Swaps at the interface of a nanobody and a DUF86 domain-containing protein

The starting design was a nanobody that set all three of its CDR loops against a largely helical, acidic face of a DUF86 domain-containing protein from Actinomycetes. The structures and binding changes described here all came from computation, and none was measured. Residues are numbered sequentially along each chain, not by an antibody scheme.

Target sequence: MSRTEPELLRTALLHLDFIDEYASMDLEQSVVVDAIALRLAGMIDALSGLPAPVLDDLFGEDWSAMRGLRNRIAHGYHLVAPEVLRITVIEELPDVREIIESRLRTS

Starting nanobody: EVQLVESGGGLVQAGGSLGLSCSASGLSRSIRRMGWYRQAPGKQREFVARISYSGRTDYADTVKGRFTISRDNAKNTVYLQMNSLKPEDTAVYYCSSKGIAGPEYWGQGTLVTVSS

Structure prediction before any mutation:
């Protein structure tokens, strides 16, 4: 049975909650950065279960960049610079969370 | 291609005000972080203000209380209202835009000159 849109969105939020917890730790430690990367991949994987029109509405052209990040993590997280992951967490994921939460309020 | 076009720069007296705008074209939507940086002659480019897609703002300490960033997501446009201008605000102001997990784009800049 296919997972519903709310189920996929809540799964993505679960990964974001773990990322928020890990971000309070020492981001200079590779184990913390690796944990964040795996949770980012999990969040993007959950979102990838959504229909293409929904993904386009939520993220537009940024969705392809997000999938690219997930693929680099999956094929070797050393292919993703740690600074890119830190910038994503600090500057970009709050917007992702707000987009997902807003969608859940209207679905 | 993605283009950022700044406007509104000019000459203004100290204590005055000036509004900058930056329009983004070549994008299919408005879910990007937008921001302003500035570079005075002989200095490094420095952060001025940024606004997230959802409207959260952040400012450099040197401009807090004097500058206000805002955005119109329908127009892919970001604005910088600059009040109580000082000669040290003289710089080329650059608009920036960054999507989620994507590249950062920059405008060509608009000159602001604040005379004493």
């Amino acid at each position: 049975m296919s997972r519903t849109e709310p189920e996929l969105l809540r799964t993505a939020l679960l990964h974001l909650d773990f990322i928020d917890e890990y971000a309070s730790m020492d981001l200079e430690q590779s184990v913390v950065v690796d944990a964040i990367a795996l949770r980012l991949a999990g969040m993007i994987d959950a979102l990838s279960g959504l229909p293409a029109p929904v993904l386009d509405d939520l993220f537009g052209e940024d969705w392809s960049a997000m999938r690219g990040l997930r693929n680099r993590i999956a094929h070797g997280y050393h292919l993703v610079a740690p600074e890119v992951l830190r910038i994503t967490v600090i500057e970009e994921l709050p917007d992702v969370r707000e987009i997902i939460e807003s969608r859940l309020r209207t679905s | 291609e993605v283009q950022l076009v700044e406007s509104g720069g000019g000459l203004v007296q100290a204590g005055g005000s000036l509004g900058l705008s930056c329009s983004a074209s070549g994008l299919s939507r408005s879910i990007r972080r937008m921001g302003w940086y500035r570079q005075a002659p002989g200095k490094q480019r420095e952060f001025v203000a940024r606004i997230s897609y959802s409207g959260r703002t952040d400012y450099a300490d040197t401009v807090k209380g004097r500058f206000t960033i805002s955005r119109d997501n329908a127009k892919n446009t970001v604005y910088l209202q600059m009040n109580s201008l000082k000669p040290e605000d003289t710089a080329v102001y650059y608009c920036s835009s960054k999507g989620i997990a994507g590249p950062e784009y920059w405008g060509q800049g608009t000159l602001v000159t604040v005379s004493s």

In CDR1, I31 rested on target F59, while R32 formed salt bridges with target E61 and D62, and R33 with target E91. CDR2 gathered around target D95, which made hydrogen bonds with binder Y53 and S54 and a salt bridge with R56. In CDR3, K98 paired with target E92, I100 lay against target D62, M66 and V96, and A101 against target A65, M66 and L69. Each trial altered the current lead, initially this design.

The first trial, R29M/S52K/A101Y, had far lower predicted affinity. Binder R29 and S52 had only grazed the target, but A101 had sat against its helix and made a backbone hydrogen bond to target E92. The variant could not be placed reliably. Tyrosine may have been too large for the alanine's site, although the other swaps could also have been responsible.

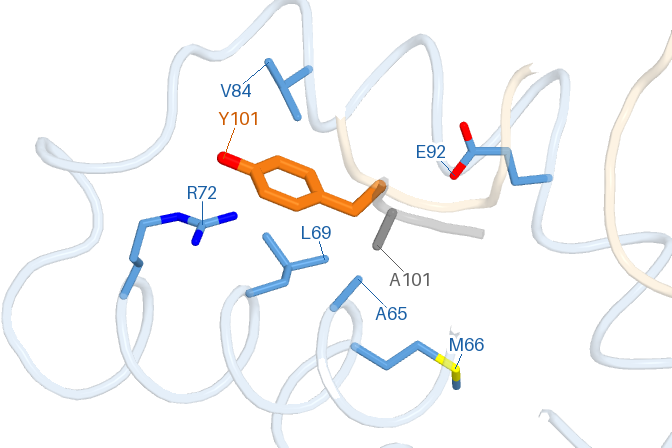
A101Y laid onto the earlier design's pose near target A65, M66 and L69, with the old side chain gray, the new one orange and target residues blue. Dashes in these pictures mark polar contacts in a single prediction; the text counts only contacts that most of the models share.

Y53I/G99Y was strongly disfavored by the calculation. Binder Y53 had leaned on target I99, and binder G99 had brushed target D62 and E92. No dependable pose emerged, but a ring in place of glycine could plausibly have crowded the interface or changed the shape of CDR3.

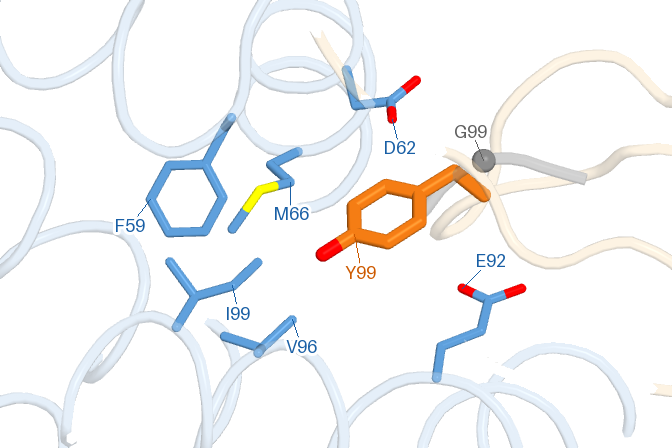
G99Y near target F59, D62, M66 and E92.

With R33H/I100H, the nanobody was predicted to bind much worse, and its position became uncertain. Histidine is mostly neutral and would poorly reproduce the salt bridge from R33 to target E91. It is also more polar than I100, which had covered the hydrophobic target residues M66 and V96.

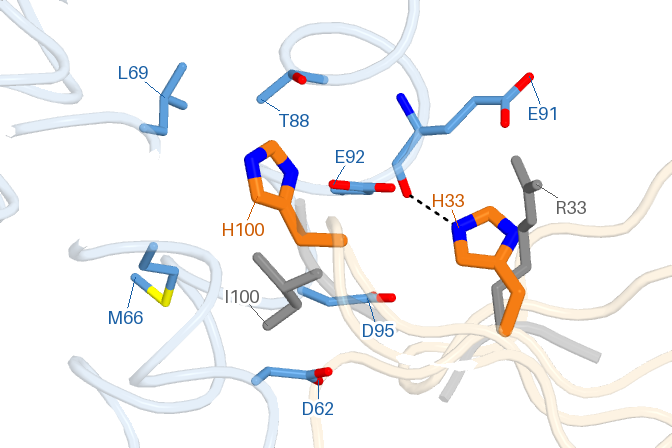
R33H/I100H with target D62, M66, E91 and E92.

Predicted affinity was also much lower for I31L/R33Y. These swaps reshaped the side chain on target F59 and removed the charge facing target E91. Without a credible model of the complex, neither could be singled out.

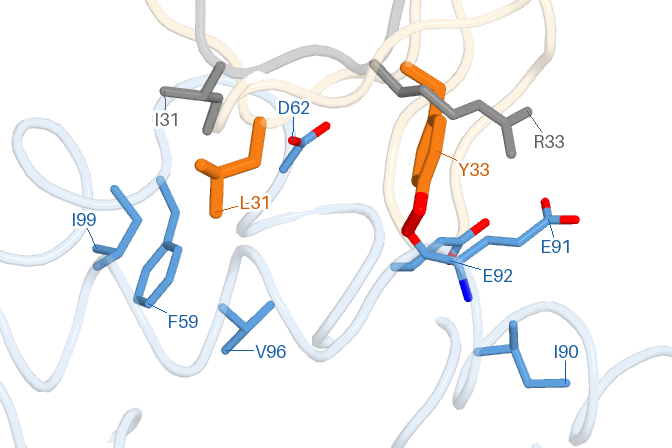
I31L/R33Y with target F59, E91 and E92.

R29Y/R56F was predicted to bind worse and yielded no reliable pose. Binder R29 had scarcely reached target F59 and G60, whereas R56 had lain on target P94 and paired with D95. Giving up positive charge beside an acidic surface was a possible cause.

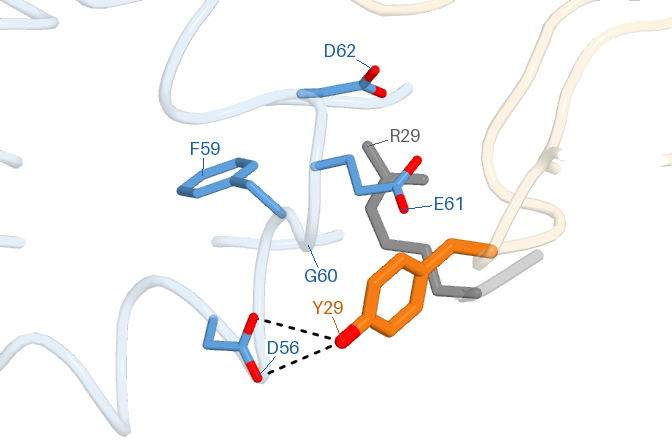
R29Y near target F59, G60 and E61.

The calculation heavily disfavored S52H/S54K/I100Y, leaving its placement unresolved. Binder S52 and S54 had been small residues beside target D95, with S54 hydrogen bonded to it. Larger side chains there, or in the hydrophobic site occupied by I100, may not have fitted.

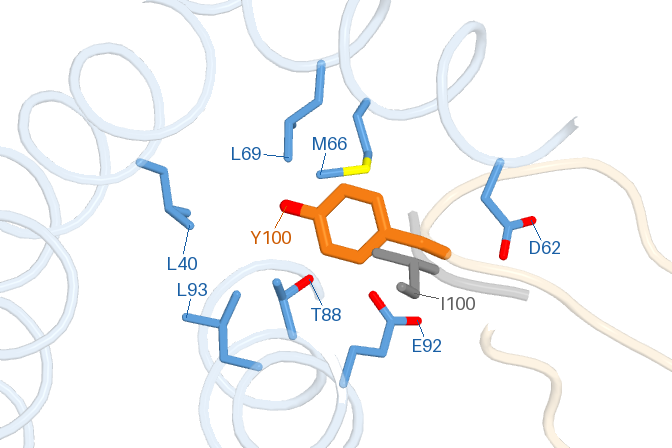
I100Y near target D62, M66 and L69.

For I31M/K98R, predicted affinity was lower. Binder M31 settled on target I99 instead of F59, and R98 kept the lysine's salt bridge to target E92. Elsewhere, binder R56 lost its salt bridge to target D95, so even conservative swaps appeared to disturb a neighboring loop.

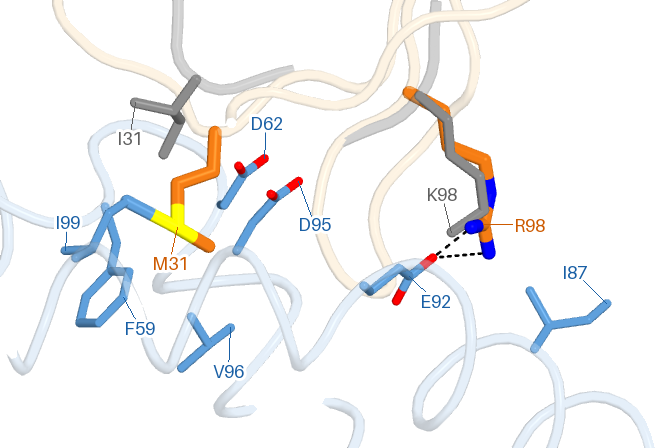
I31M/K98R with target F59, E92, D95 and I99.

I31F/S54R/G99K was predicted to bind far worse, and no trustworthy pose was found. Every swap added bulk: against target F59, at the serine bonded to target D95, and at the CDR3 glycine. Added positive charge was evidently not enough, even on this acidic face. The starting design remained the current lead.

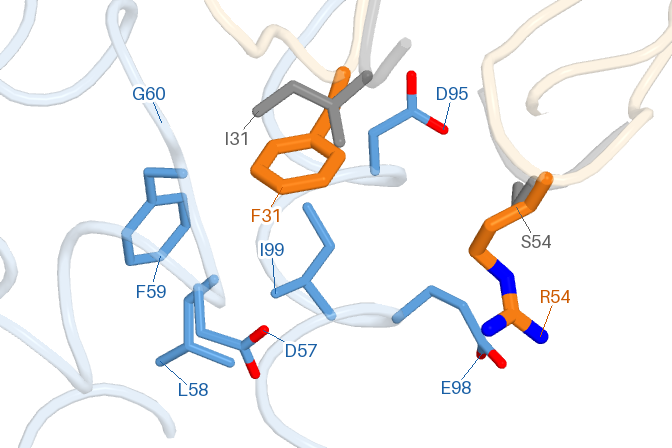
I31F/S54R laid onto the earlier design's pose near target F59, D95 and E98.

Y53I/S54T was favored by the calculation and became the current lead. Binder I53 kept the backbone hydrogen bond to target D95 and lay against that residue instead of target I99. T54 preserved the serine's hydrogen bonds and added packing on target D95 and E98, as its extra methyl group would allow. Binder S28 also gained a hydrogen bond to target E61, R33 a salt bridge to target E92, and I100 contact with target F59. The return of Y53I suggested that G99Y had been the liability earlier, though S54T may have compensated here.

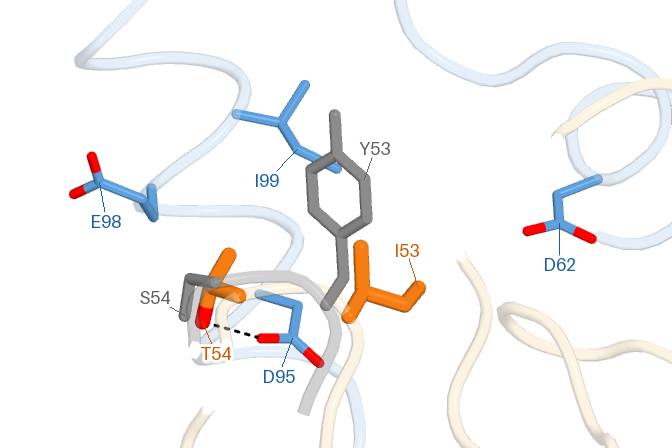
Y53I/S54T with target D95, E98 and I99.

I31R/R32Q/R33I had higher predicted affinity, and these swaps were carried forward too. Binder I31 had by then lost steady contact, and R31 only skimmed target L58, D62 and I99. Q32 gave up the salt bridges to target E61 and D62, and I33 replaced those to E91 and E92 with packing on E92. Binder K98 picked up a salt bridge to target E91 and pressed closer to E92, while I100 left target F59. The lysine may have partly taken over from R33, but the contacts did not fully explain the gain.

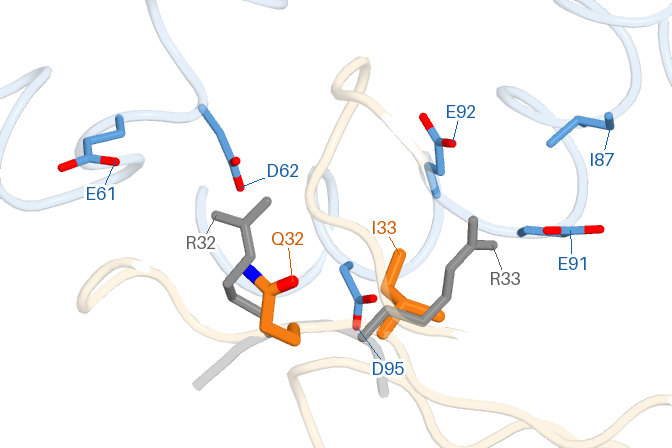
R32Q/R33I with target E61, D62, E91 and E92.

R31A/I53Y/K98R was predicted to bind much worse than the current lead. Binder A31 made only glancing contact. Y53 retained its backbone bond to target D95 without the isoleucine's packing, and R98 retained the salt bridges to target E91 and E92 without the lysine's packing on E92. Although binder I33 gained contact with target E91, the result suggested that close fit mattered alongside charge.

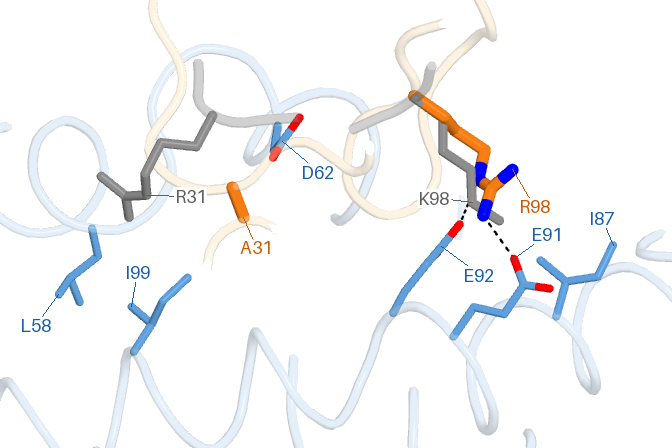
R31A/K98R with target L58, D62, E91 and E92.

Predicted affinity was far lower with I33N/I53N/K98Y, which had no convincing pose. Small polar amides replaced the isoleucines resting on target E92 and D95, and tyrosine could not supply the charge that K98 had offered target E91 and E92. Any of these losses could have contributed.

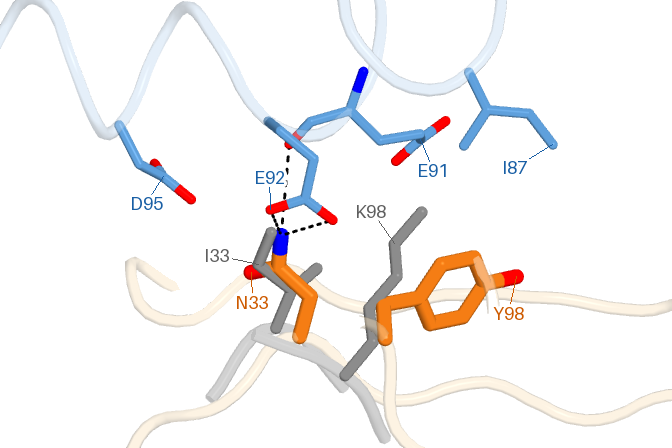
I33N/K98Y near target I87, E91 and E92.

R50T/I53K was strongly disfavored, and the complex could not be modelled with confidence. Binder R50 had lain along target E91 and formed a salt bridge with it, which a short, neutral threonine could not do. Lysine at position 53 offered a charge near target D95 but lacked isoleucine's compact, branched shape.

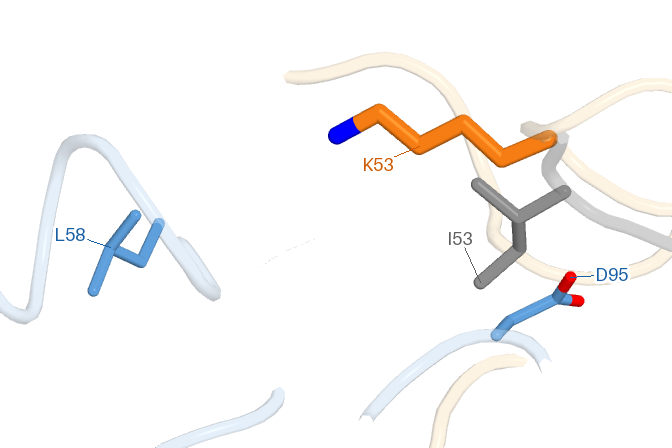
I53K near target L58 and D95.

The variant I53V/A101S was predicted to bind far worse. Binder V53 kept the same kinds of contact with target D95. S101 still touched target A65 and held the backbone bond to E92, but no longer packed on M66 or L69. A hydroxyl beside those hydrophobic residues seemed the likelier cause, although a cost from the shorter valine could not be excluded.

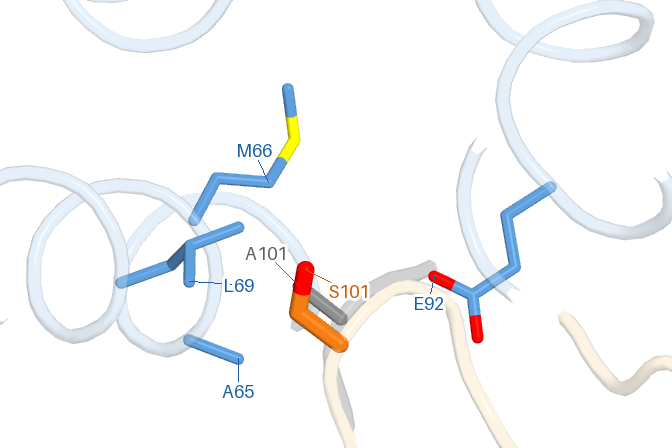
A101S with target A65, M66, L69 and E92.

I33Y/K98N/I100G had much lower predicted affinity and no settled pose. It put a ring where I33 had met target E92, removed the charge of K98, and deleted the side chain covering target M66 and V96. Glycine probably left that patch unfilled and loosened the loop, but its effect was not tested alone.

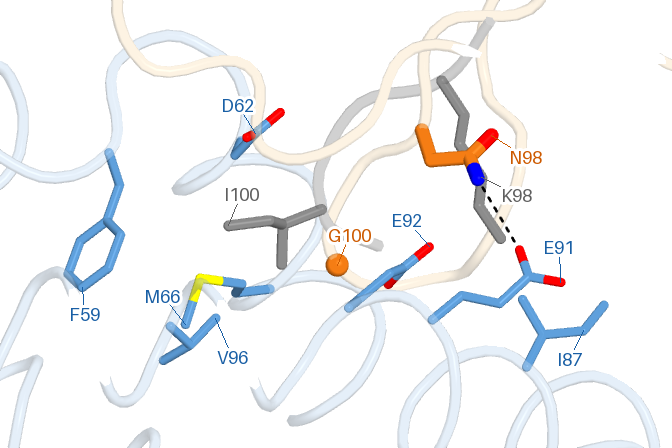
K98N/I100G with target M66, E91, E92 and V96.

The calculation strongly disfavored S28R/I53T/R56D. Binder R28 merely touched target E61, where serine had made a hydrogen bond, and D56 lost the arginine's contact with target P94. T53 still lay on target D95 and bonded to it, but the backbone bond was gone, as were the hydrogen bonds from binder S52 and T54. New contact between binder R31 and target I99 did not compensate. A negative charge near target D95 may have helped displace CDR2.

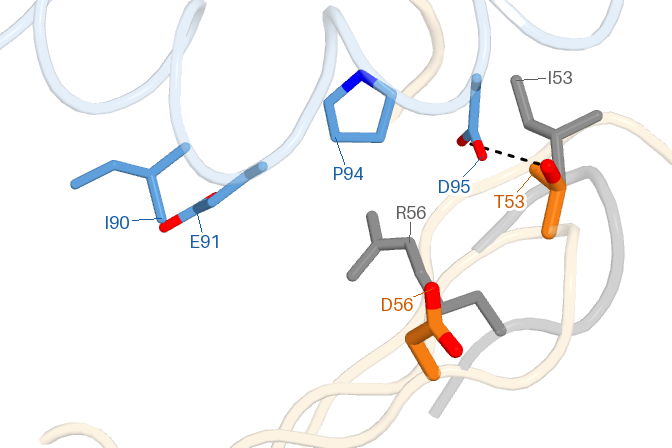
I53T/R56D with target E91, P94 and D95.

S28T/R29F/T57I was predicted to bind better and became the current lead. Binder T28 kept the hydrogen bond to target E61, while positions 29 and 57 had no steady contact before or after. The visible gain was at binder R31, which now bonded to the backbone of target D57 and F59 and rested on G60, although K98 lost its salt bridge to target E91. The swaps may have acted indirectly by repositioning CDR1.

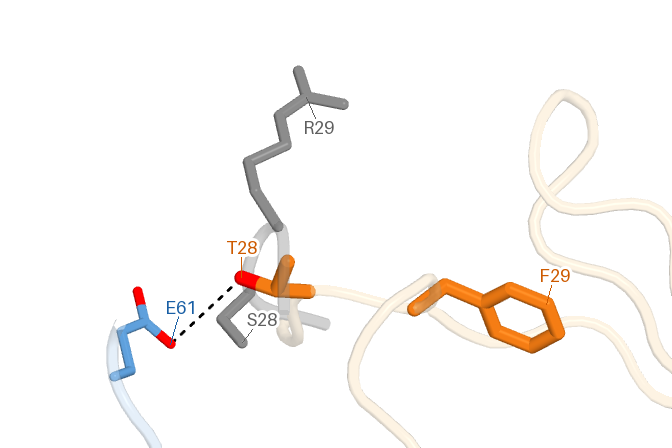
S28T/R29F near target E61.

This design, carrying S28T/R29F/I31R/R32Q/R33I/Y53I/S54T/T57I, was the best overall. It had a confidently modelled interface and was predicted to bind far better than the start.

Final nanobody: EVQLVESGGGLVQAGGSLGLSCSASGLTFSRQIMGWYRQAPGKQREFVARISITGRIDYADTVKGRFTISRDNAKNTVYLQMNSLKPEDTAVYYCSSKGIAGPEYWGQGTLVTVSS

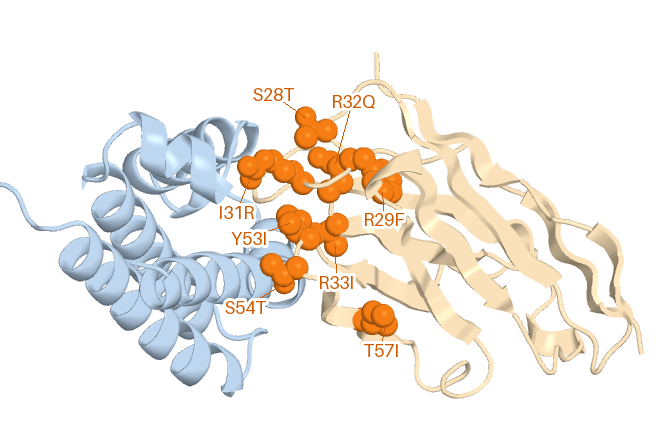
The final complex, with the target pale blue, the binder pale orange and side chains that differ from the start as orange spheres.

Because swaps always came in groups, the preferences at single positions remained inferences. The predictions favored a hydrophobic CDR3 tip, with I100 on target M66 and V96 and a small, nonpolar A101 against target A65, M66 and L69, next to an unchanged G99. Around target D95 they favored small hydroxyl side chains at binder positions 52 and 54, with isoleucine at 53 and R56 lying on target P94. Target E91 and E92 were best served by binder R50 and K98, with I33 packed alongside. In CDR1, a small hydroxyl at position 28 suited target E61, and R31 suited the backbone of target D57 to F59.

The calculation disfavored designs that enlarged binder positions 52, 99 or 101, put long basic residues at 54, replaced I100 or K98, made 101 polar, or removed the arginine at 50 or 56. On this acidic target, the predictions favored well-placed charges and close packing over simply adding salt bridges.